Substitutions in an antibody against diaminopimelate decarboxylase

A protein surface that mixes greasy and charged side chains poses a chemical problem: a binder must cover the nonpolar parts without leaving buried charges unpaired. Here that surface belongs to diaminopimelate decarboxylase from Actinomycetes, possibly a single domain of it, and the binder is an antibody Fv. All structures and effects on binding are computed, and none has been tested experimentally.

Target sequence: MASMTWDTEFECVIRCYLPSLDMDAPLDPDLVLSAFGLDSIGMVGLIASLEQMYGVVFPDEELVPANFATPRAAWATVTSLIAADRLAG

Starting antibody: VH: QVQLVQSGAEVKKPGASVKVSCKASGYTFTDYHIEWVRQAPRQGLEWMGEIKPKNGIARLNQKFKDRVTMTRDTSTSTVYMELSSLRSEDTAVYYCARNPPYDIMDYWGQGTLVTVSS VL: DIVMTQTPLSLSVTPGQPASISCRSSQSVLLSNGYKGLYWYLHKPGQPPQLLIYEISKRYSGVPDRFSGSGSGTDFTLKISRVEAEDVGVYYCMQLDPLTNTFGGGTKVEIK

In silico complex, binder last:
């Protein structure tokens, strides 16, 4: 299993913003989130939910569409901020 | 001197809960994360989770997620780890440890033995 | 889940001789920000664990230079150039991932 595996909480949050993704369908790491119902309002909600869940704040330079286009991109962005926070003490 | 002082040993029955405390001194409590690590008899070290004293947010090992709560009290510079629904395999020494920048777990508490027996 | 595999499980060493401990991870220790999240700890009898090495090869303050860490990717080694009596204990590698810390199974080092 690659380092792309995320925890259950991340998956639940992402799925809350994908009304077009079937509950039984797997959350593919390269799934295009906007194709499954994530719009600009949903994007703001997703970012806020991730900040609350992981105790991070996304800097403005991280708030670009590419960082939240797929579950892989969103997870990589979140984990980069968590790692920086853990190492800063 | 940086110091982490843990609460004393506990004996519990299966199904009970235990709450271990870890009091920090000698540094700015809210500047460092606190890790919890346990060691069962004749076993290796096992990471349980981390709490961020500044805001109280915890990251938990998925193995324990449904049974562990980590909290802190900034007024007493103390973190707590509570493990519920205890089983015999939860018998272990439980350690708290401090995370400095770019190091991990540089100062450790003395350990708290929790024994779960019927 | 990350799996950290240590070999050997135990090691008996003549005083003054070198010792070598291997650690293999199921995933790269390189974090997205470039940090290498690989650590070595020593758990001596009757004491809490103590940090020896961080970021694969960097010695923590006060650790003697006879301890050295090396490796890359998923394969890492802790070497003790001359084992001394105070080096007895169980050695653990640990991998930091953004969400978790995962310990290896440990390598017991003793003097024969």
């Amino acid at each position: 299993m690659a380092s792309m595996t995320w925890d259950t909480e991340f998956e639940c949050v992402i799925r809350c913003y994908l009304p077009s993704l079937d509950m039984d369908a797997p959350l593919d790491p390269d799934l295009v989130l906007s194709a499954f119902g994530l719009d600009s309002i949903g994007m703001v909600g997703l970012i806020a939910s991730l900040e609350q869940m992981y105790g991070v704040v996304f800097p403005d330079e991280e708030l670009v569409p590419a960082n939240f286009a797929t579950p892989r991109a969103a997870w990589a962005t979140v984990t980069s901020l968590i790692a920086a926070d853990r190492l800063a003490g | 001197q940086v110091q982490l002082v843990q609460s004393g040993a506990e004996v519990k029955k299966p199904g009970a809960s235990v709450k271990v405390s870890c009091k920090a001194s000698g540094y700015t409590f809210t500047d460092y994360h606190i890790e919890w690590v346990r060691q069962a008899p004749r076993q290796g070290l096992e990471w349980m989770g981390e709490i961020k004293p500044k805001n109280g947010i915890a990251r938990l090992n998925q193995k324990f997620k449904d049974r562990v709560t980590m909290t802190r009290d900034t007024s007493t510079s103390t973190v707590y780890m509570e493990l519920s629904s205890l089983r015999s395999e939860d018998t272990a020494v439980y350690y708290c440890a401090r995370n400095p920048p770019y190091d991990i777990m540089d100062y450790w508490g003395q350990g708290t033995l929790v024994t779960v027996s019927s | 889940d990350i799996v950290m595999t240590q070999t050997p499980l135990s090691l008996s060493v003549t005083p003054g001789q070198p010792a070598s401990i291997s650690c293999r991870s199921s995933q790269s220790v390189l974090l997205s920000n470039g940090y290498k999240g690989l650590y070595w700890y020593l758990h001596k009898p009757g004491q809490p664990p103590q940090l020896l090495i961080y970021e694969i090869s960097k010695r923590y303050s006060g650790v003697p230079d006879r301890f050295s860490g090396s490796g890359s990717g998923t394969d890492f080694t802790l070497k003790i150039s001359r084992v001394e009596a105070e080096d007895v204990g169980v050695y653990y590698c640990m991998q930091l991932d953004p969400l978790t810390n995962t310990f290896g199974g440990g390598t017991k080092v003793e003097i024969k």

Numbering runs sequentially along each chain, not by an antibody scheme. Each mutant is built from and compared with the current lead, initially the starting antibody, which has no reliable modeled position on the target.

The first mutant combines heavy-chain Asp31→Leu and Glu50→Trp with light-chain Leu31→Tyr and Thr100→Gln, in four loops whose original contacts cannot be assigned. These substitutions are predicted to make the antibody bind worse. The mutant cannot be placed reliably either, so contacts offer no explanation.

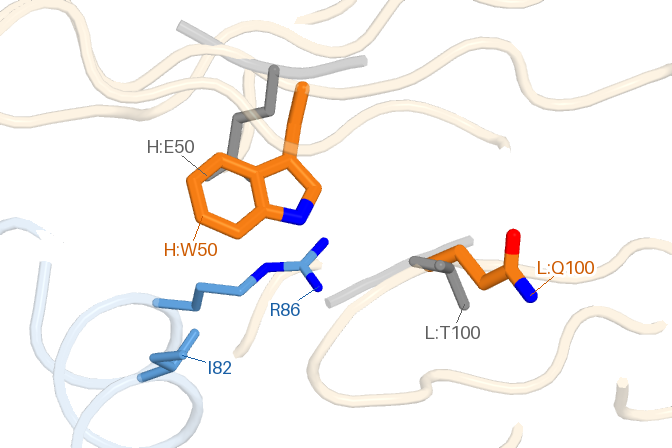
Heavy-chain Glu50→Trp and light-chain Thr100→Gln, with old side chains in gray, new ones in orange, and target Ile82 and Arg86 in blue. Each close-up shows one of several predicted models, with close polar atoms joined by dashes; a bond that most other predictions lack is treated as absent in the text.

Another mutant carries heavy-chain Glu50→Trp and Lys52→Leu in CDR-H2 and light-chain Ser32→Gln and Tyr35→Leu in CDR-L1, again without known contacts. Judged against the current lead, its predicted hold is looser. Its placement remains uncertain, and although both mutants share heavy-chain Trp50, neither isolates it.

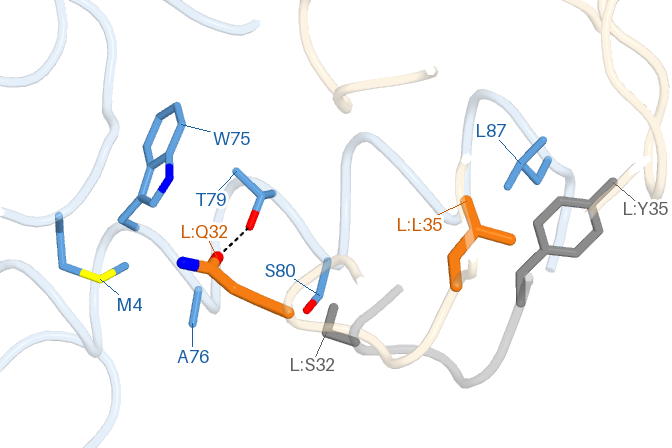
Light-chain Ser32→Gln and Tyr35→Leu, with target residues including Thr79, Ser80 and Leu87.

Next, heavy-chain Pro101→Tyr in CDR-H3 joins light-chain Asn33→Tyr in CDR-L1, replacing residues with no assignable partners. This mutant is predicted to bind more strongly and becomes the current lead. It settles into a defined position, with heavy-chain Tyr101 against target Leu87, while light-chain Tyr33 rests on target Thr79 and Ala83 and hydrogen-bonds to Arg86. Tyrosine's ring and hydroxyl plausibly suit this mixed surface, but neither substitution can be credited alone.

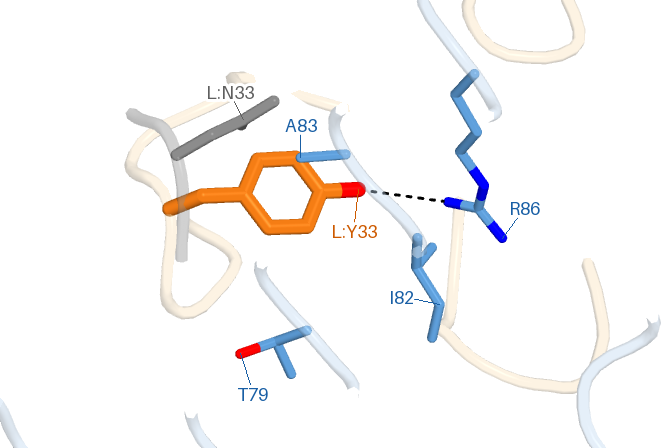
Light-chain Asn33→Tyr with target Thr79, Ile82, Ala83 and Arg86, the old antibody overlaid on the new pose.

Heavy-chain Ile57→Tyr and Arg59→Lys replace residues touching target Gly55 and Tyr54, respectively. They come with light-chain Tyr33→Leu, at the tyrosine just described, and Pro98→Glu, whose proline lies against target Tyr54 and Trp75 and bonds through its backbone to Arg86. In short, the prediction is much worse. No dependable binding position remains. Putting a carboxylate beside aromatic rings may be costly, though any of the four changes could contribute.

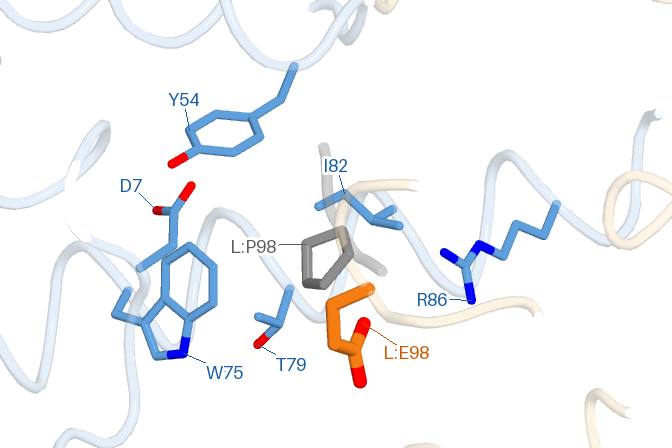
Light-chain Pro98→Glu, with target residues including Tyr54, Trp75 and Arg86.

Light-chain Ser32→Leu and Leu99→Lys replace a serine that hydrogen-bonds to target Thr79 and a CDR-L3 leucine that contacts target Glu9, Met53 and Tyr54. The result is a loss of predicted affinity. The mutant has no reliable placement, perhaps because it gives up a hydrogen-bonding hydroxyl, brings charge to a largely nonpolar patch, or both.

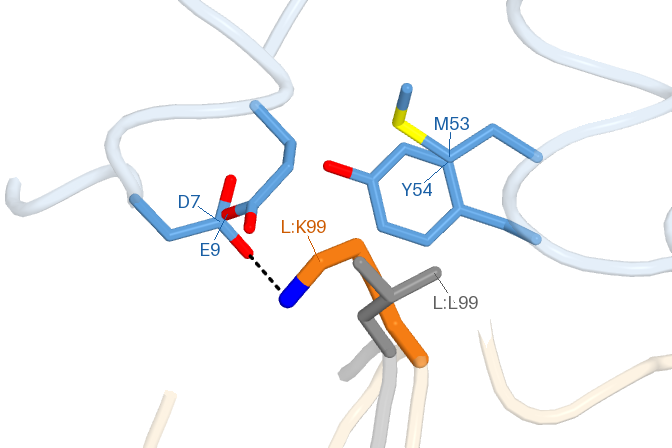
Light-chain Leu99→Lys with target Asp7, Glu9, Met53 and Tyr54.

Heavy-chain Ile57→Phe changes a CDR-H2 residue that touches only target Gly55. The predicted strength of binding grows, and this mutant becomes the current lead. The ring spans target Met53, Tyr54 and Gly55, and the antibody shifts. Heavy-chain His33 now meets target Asp85, heavy-chain Glu50 forms a salt bridge with target Arg86, and heavy-chain Arg59 trades packing against target Tyr54 for a hydrogen bond to its backbone. Heavy-chain Tyr102 loses its contacts with target Arg86. A broad, flat ring probably covers this helix end better than branched isoleucine, and the rearranged contacts may help too.

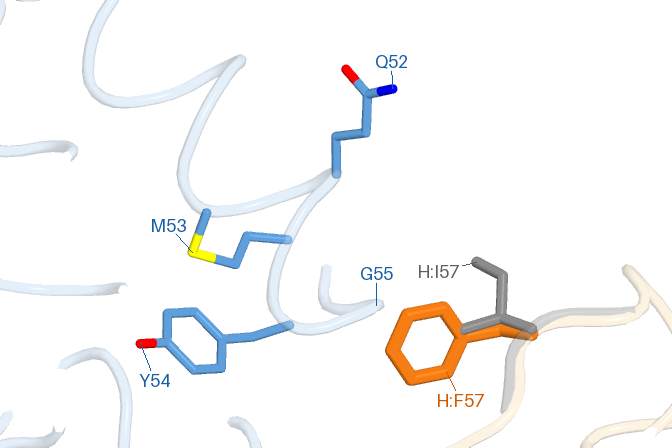
Heavy-chain Ile57→Phe with target Gln52 through Gly55, the old antibody overlaid on the new pose.

Heavy-chain Asp103→Tyr replaces a CDR-H3 residue that forms a salt bridge with target Arg86. It makes modeled binding far worse. The tyrosine hydrogen-bonds to and lies against that arginine, which gains contact with heavy-chain Arg59 and loses it with light-chain Leu96. The bulky ring may disturb the arrangement around the arginine, so new contacts need not mean a better fit.

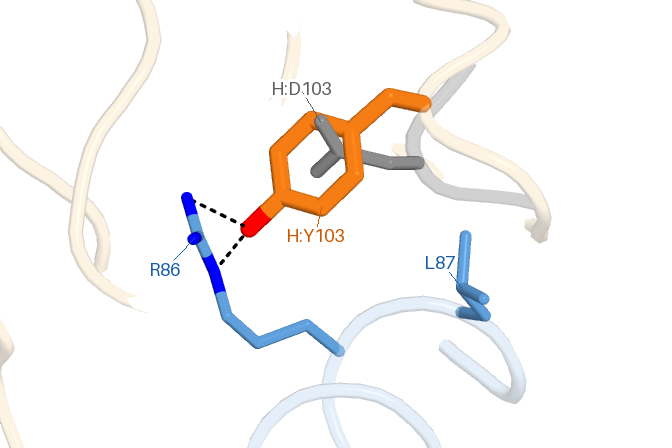
Heavy-chain Asp103→Tyr with target Arg86 and Leu87.

Heavy-chain Tyr101→Pro restores the starting residue where tyrosine now only grazes target Leu87, Ala88 and Gly89. Against the current lead, the computed hold is looser. Proline sits against target Ala88, and heavy-chain Tyr102 gains packing with target Leu87, so the contacts do not explain the decline.

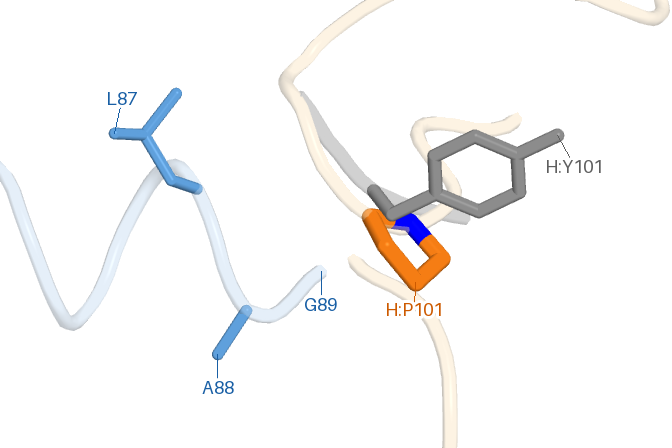
Heavy-chain Tyr101→Pro with target Leu87, Ala88 and Gly89.

A light-chain mutant combines Tyr33→Thr, Tyr35→Leu, Pro98→Trp and Leu99→Glu. In that order, the old residues skim target Glu62 and Ser80, touch Leu87, cover Thr79 and Ile82, and lean on Trp75. This antibody is expected to bind far more weakly than the current lead. It cannot be placed with confidence. Added bulk and charge in CDR-L3 may spoil nonpolar packing, but the four effects cannot be separated.

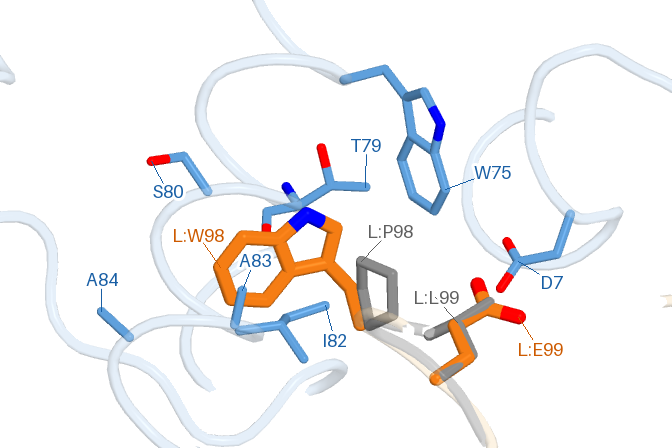
Light-chain Pro98→Trp and Leu99→Glu overlaid on the earlier design's pose, with target residues including Trp75, Thr79 and Ile82.

Heavy-chain Asp103→Gln and light-chain Tyr33→Asn replace, respectively, a salt-bridge partner of target Arg86 and a ring that skims target Glu62 and Ser80. In a word, the prediction is neutral, and the current lead stays. Glutamine finds no steady partner and asparagine only brushes target Leu87, while heavy-chain Glu50 and Tyr102 gain packing against target Arg86 and Leu87, respectively. The lost salt bridge thus seems dispensable, suggesting that tyrosine's problem at heavy-chain position 103 is its bulk.

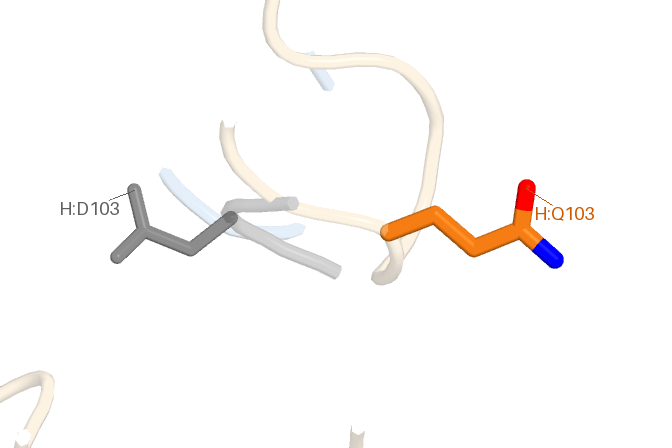
Heavy-chain Asp103→Gln, the old antibody overlaid on the new pose, with no target residue near enough to draw.

Heavy-chain Phe57→Thr and Tyr102→His alter the ring covering target Met53 through Gly55 and a residue that shares a backbone hydrogen bond with target Leu87. The result is a large loss of predicted affinity. No credible placement survives. Threonine is probably too small to replace the ring, although the histidine may also contribute.

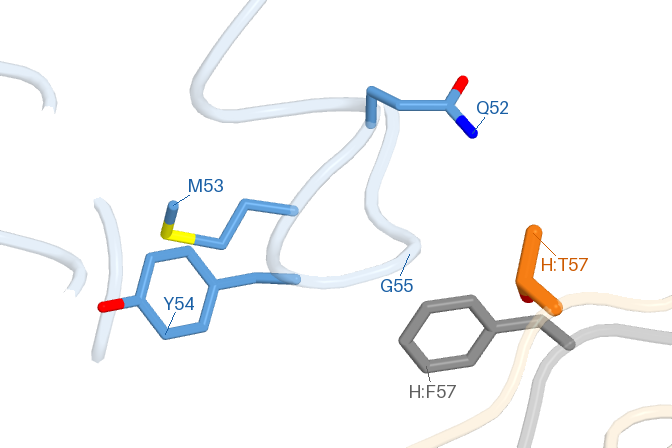
Heavy-chain Phe57→Thr with target Gln52, Met53, Tyr54 and Gly55.

Heavy-chain Arg59→Phe replaces a CDR-H2 arginine that hydrogen-bonds to the backbone of target Tyr54, touches Ile82, pairs with Asp85 and sits near the like charge of Arg86. The predicted strength of binding shrinks sharply. Phenylalanine rests against target Tyr54 and Ile82, but this packing apparently cannot repay the lost polar interactions.

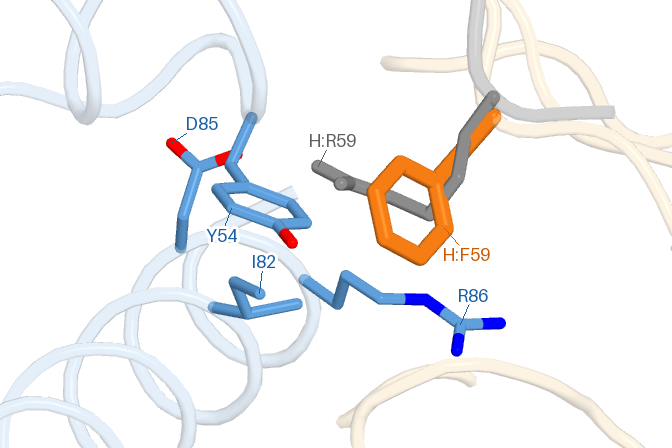
Heavy-chain Arg59→Phe with target Tyr54, Ile82, Asp85 and Arg86.

Heavy-chain Pro100→Glu, Tyr101→Pro and Asp103→Gln now accompany light-chain Tyr33→Asn. The old proline grazes target Ala88 and Gly89, both tyrosines make only glancing contacts, and the aspartate pairs with target Arg86. Together the substitutions make predicted binding better, and all four pass into the current lead.

Heavy-chain Glu100 hardly reaches target Gly89, heavy-chain Pro101 meets target Ala88, heavy-chain Gln103 has no steady partner, and light-chain Asn33 brushes target Leu87. Target Gly89 gains packing from heavy-chain Asn99 and now bonds to the backbone of heavy-chain His33. Heavy-chain Tyr102 settles against target Leu87, while heavy-chain Arg59 loses its salt bridge. CDR-H3 may fit the target's tail better overall. Its glutamate is the only previously untried change, but the gain could depend on the combination.

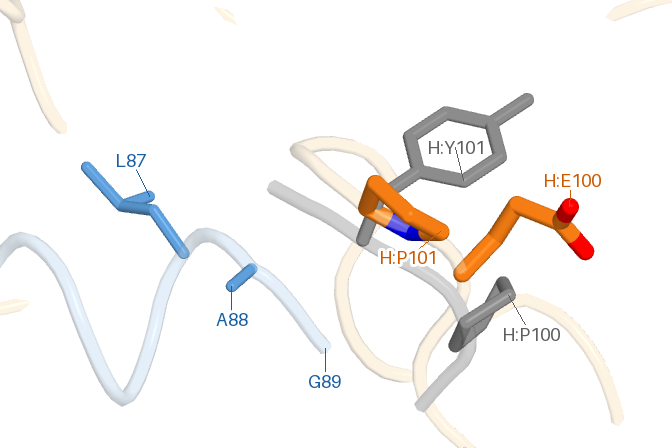
Heavy-chain Tyr101→Pro and Pro100→Glu with target Leu87, Ala88 and Gly89.

Heavy-chain Arg59→Phe returns in this background, where the arginine still bonds to the backbone of target Tyr54 and lies near Arg86. Compared with the current lead, the modeled hold is looser. The ring contacts target Ile82 and Arg86, and light-chain Leu99 also reaches target Ile82. With no salt bridge left to lose, the hydrogen bond looks like part of arginine's value.

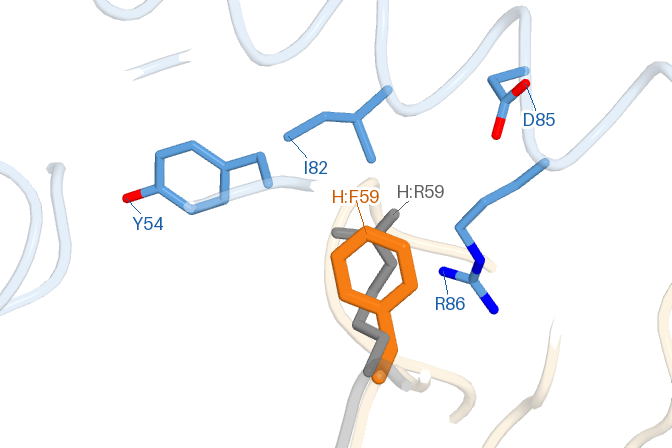
Heavy-chain Arg59→Phe beside target Tyr54, Ile82, Asp85 and Arg86.

Heavy-chain His33→Lys changes a CDR-H1 residue that lies against target Asp85 and Gly89 and bonds backbone to backbone with the latter. This mutant is predicted to bind about as strongly as the current lead and is not kept. Lysine retains those contacts, adding a salt bridge to target Asp85 and hydrogen bonds to both residues' backbones. However, heavy-chain Lys52 loses its bond to target Gly55 and light-chain Leu96 leaves target Arg86, which may cancel the gains.

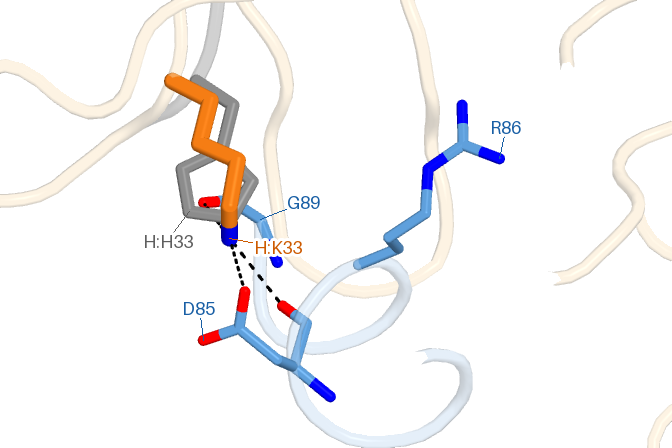
Heavy-chain His33→Lys with target Asp85, Arg86 and Gly89.

The best design overall differs from the start by heavy-chain Ile57→Phe, Pro100→Glu and Asp103→Gln, both early tyrosines having reverted. Its predicted binding is far better than the start's, with moderate confidence in the modeled interface.

Final antibody: VH: QVQLVQSGAEVKKPGASVKVSCKASGYTFTDYHIEWVRQAPRQGLEWMGEIKPKNGFARLNQKFKDRVTMTRDTSTSTVYMELSSLRSEDTAVYYCARNEPYQIMDYWGQGTLVTVSS VL: DIVMTQTPLSLSVTPGQPASISCRSSQSVLLSNGYKGLYWYLHKPGQPPQLLIYEISKRYSGVPDRFSGSGSGTDFTLKISRVEAEDVGVYYCMQLDPLTNTFGGGTKVEIK

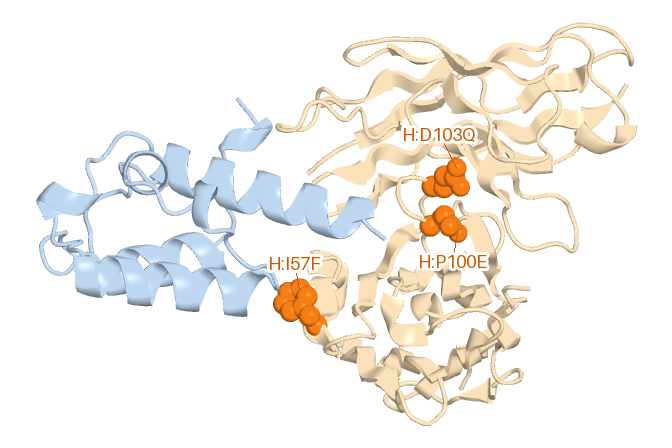
The whole final complex, with the target pale blue, the antibody pale orange, and side chains that differ from the start as orange spheres.

The predictions favor a binder that surrounds target Arg86 with polar partners: the carboxylate of heavy-chain Glu50, light-chain Asn101, and the backbone of light-chain Asp97, Pro98 and Thr100. Heavy-chain Lys52 and framework Lys65 supply positive charges for target Asp85 and Glu9, respectively. The target's tail, Leu87 through Gly89, rests against heavy-chain His33, Asn99, Pro101 and Tyr102 and light-chain Tyr35 and Leu96, though most of these are never varied alone.

The clearest predicted preferences are for phenylalanine at heavy-chain position 57, over target Met53 through Gly55, and a hydrogen-bonding arginine at heavy-chain position 59. Heavy-chain position 33 accepts histidine or lysine, and 103 accepts aspartate or glutamine. The predictions disfavor aromatic replacements at heavy-chain positions 59 and 103. Less certainly, since the evidence comes from combined substitutions, they favor keeping light-chain Pro98 and Leu99 nonpolar and avoiding charge where these face target Tyr54, Trp75 and Ile82.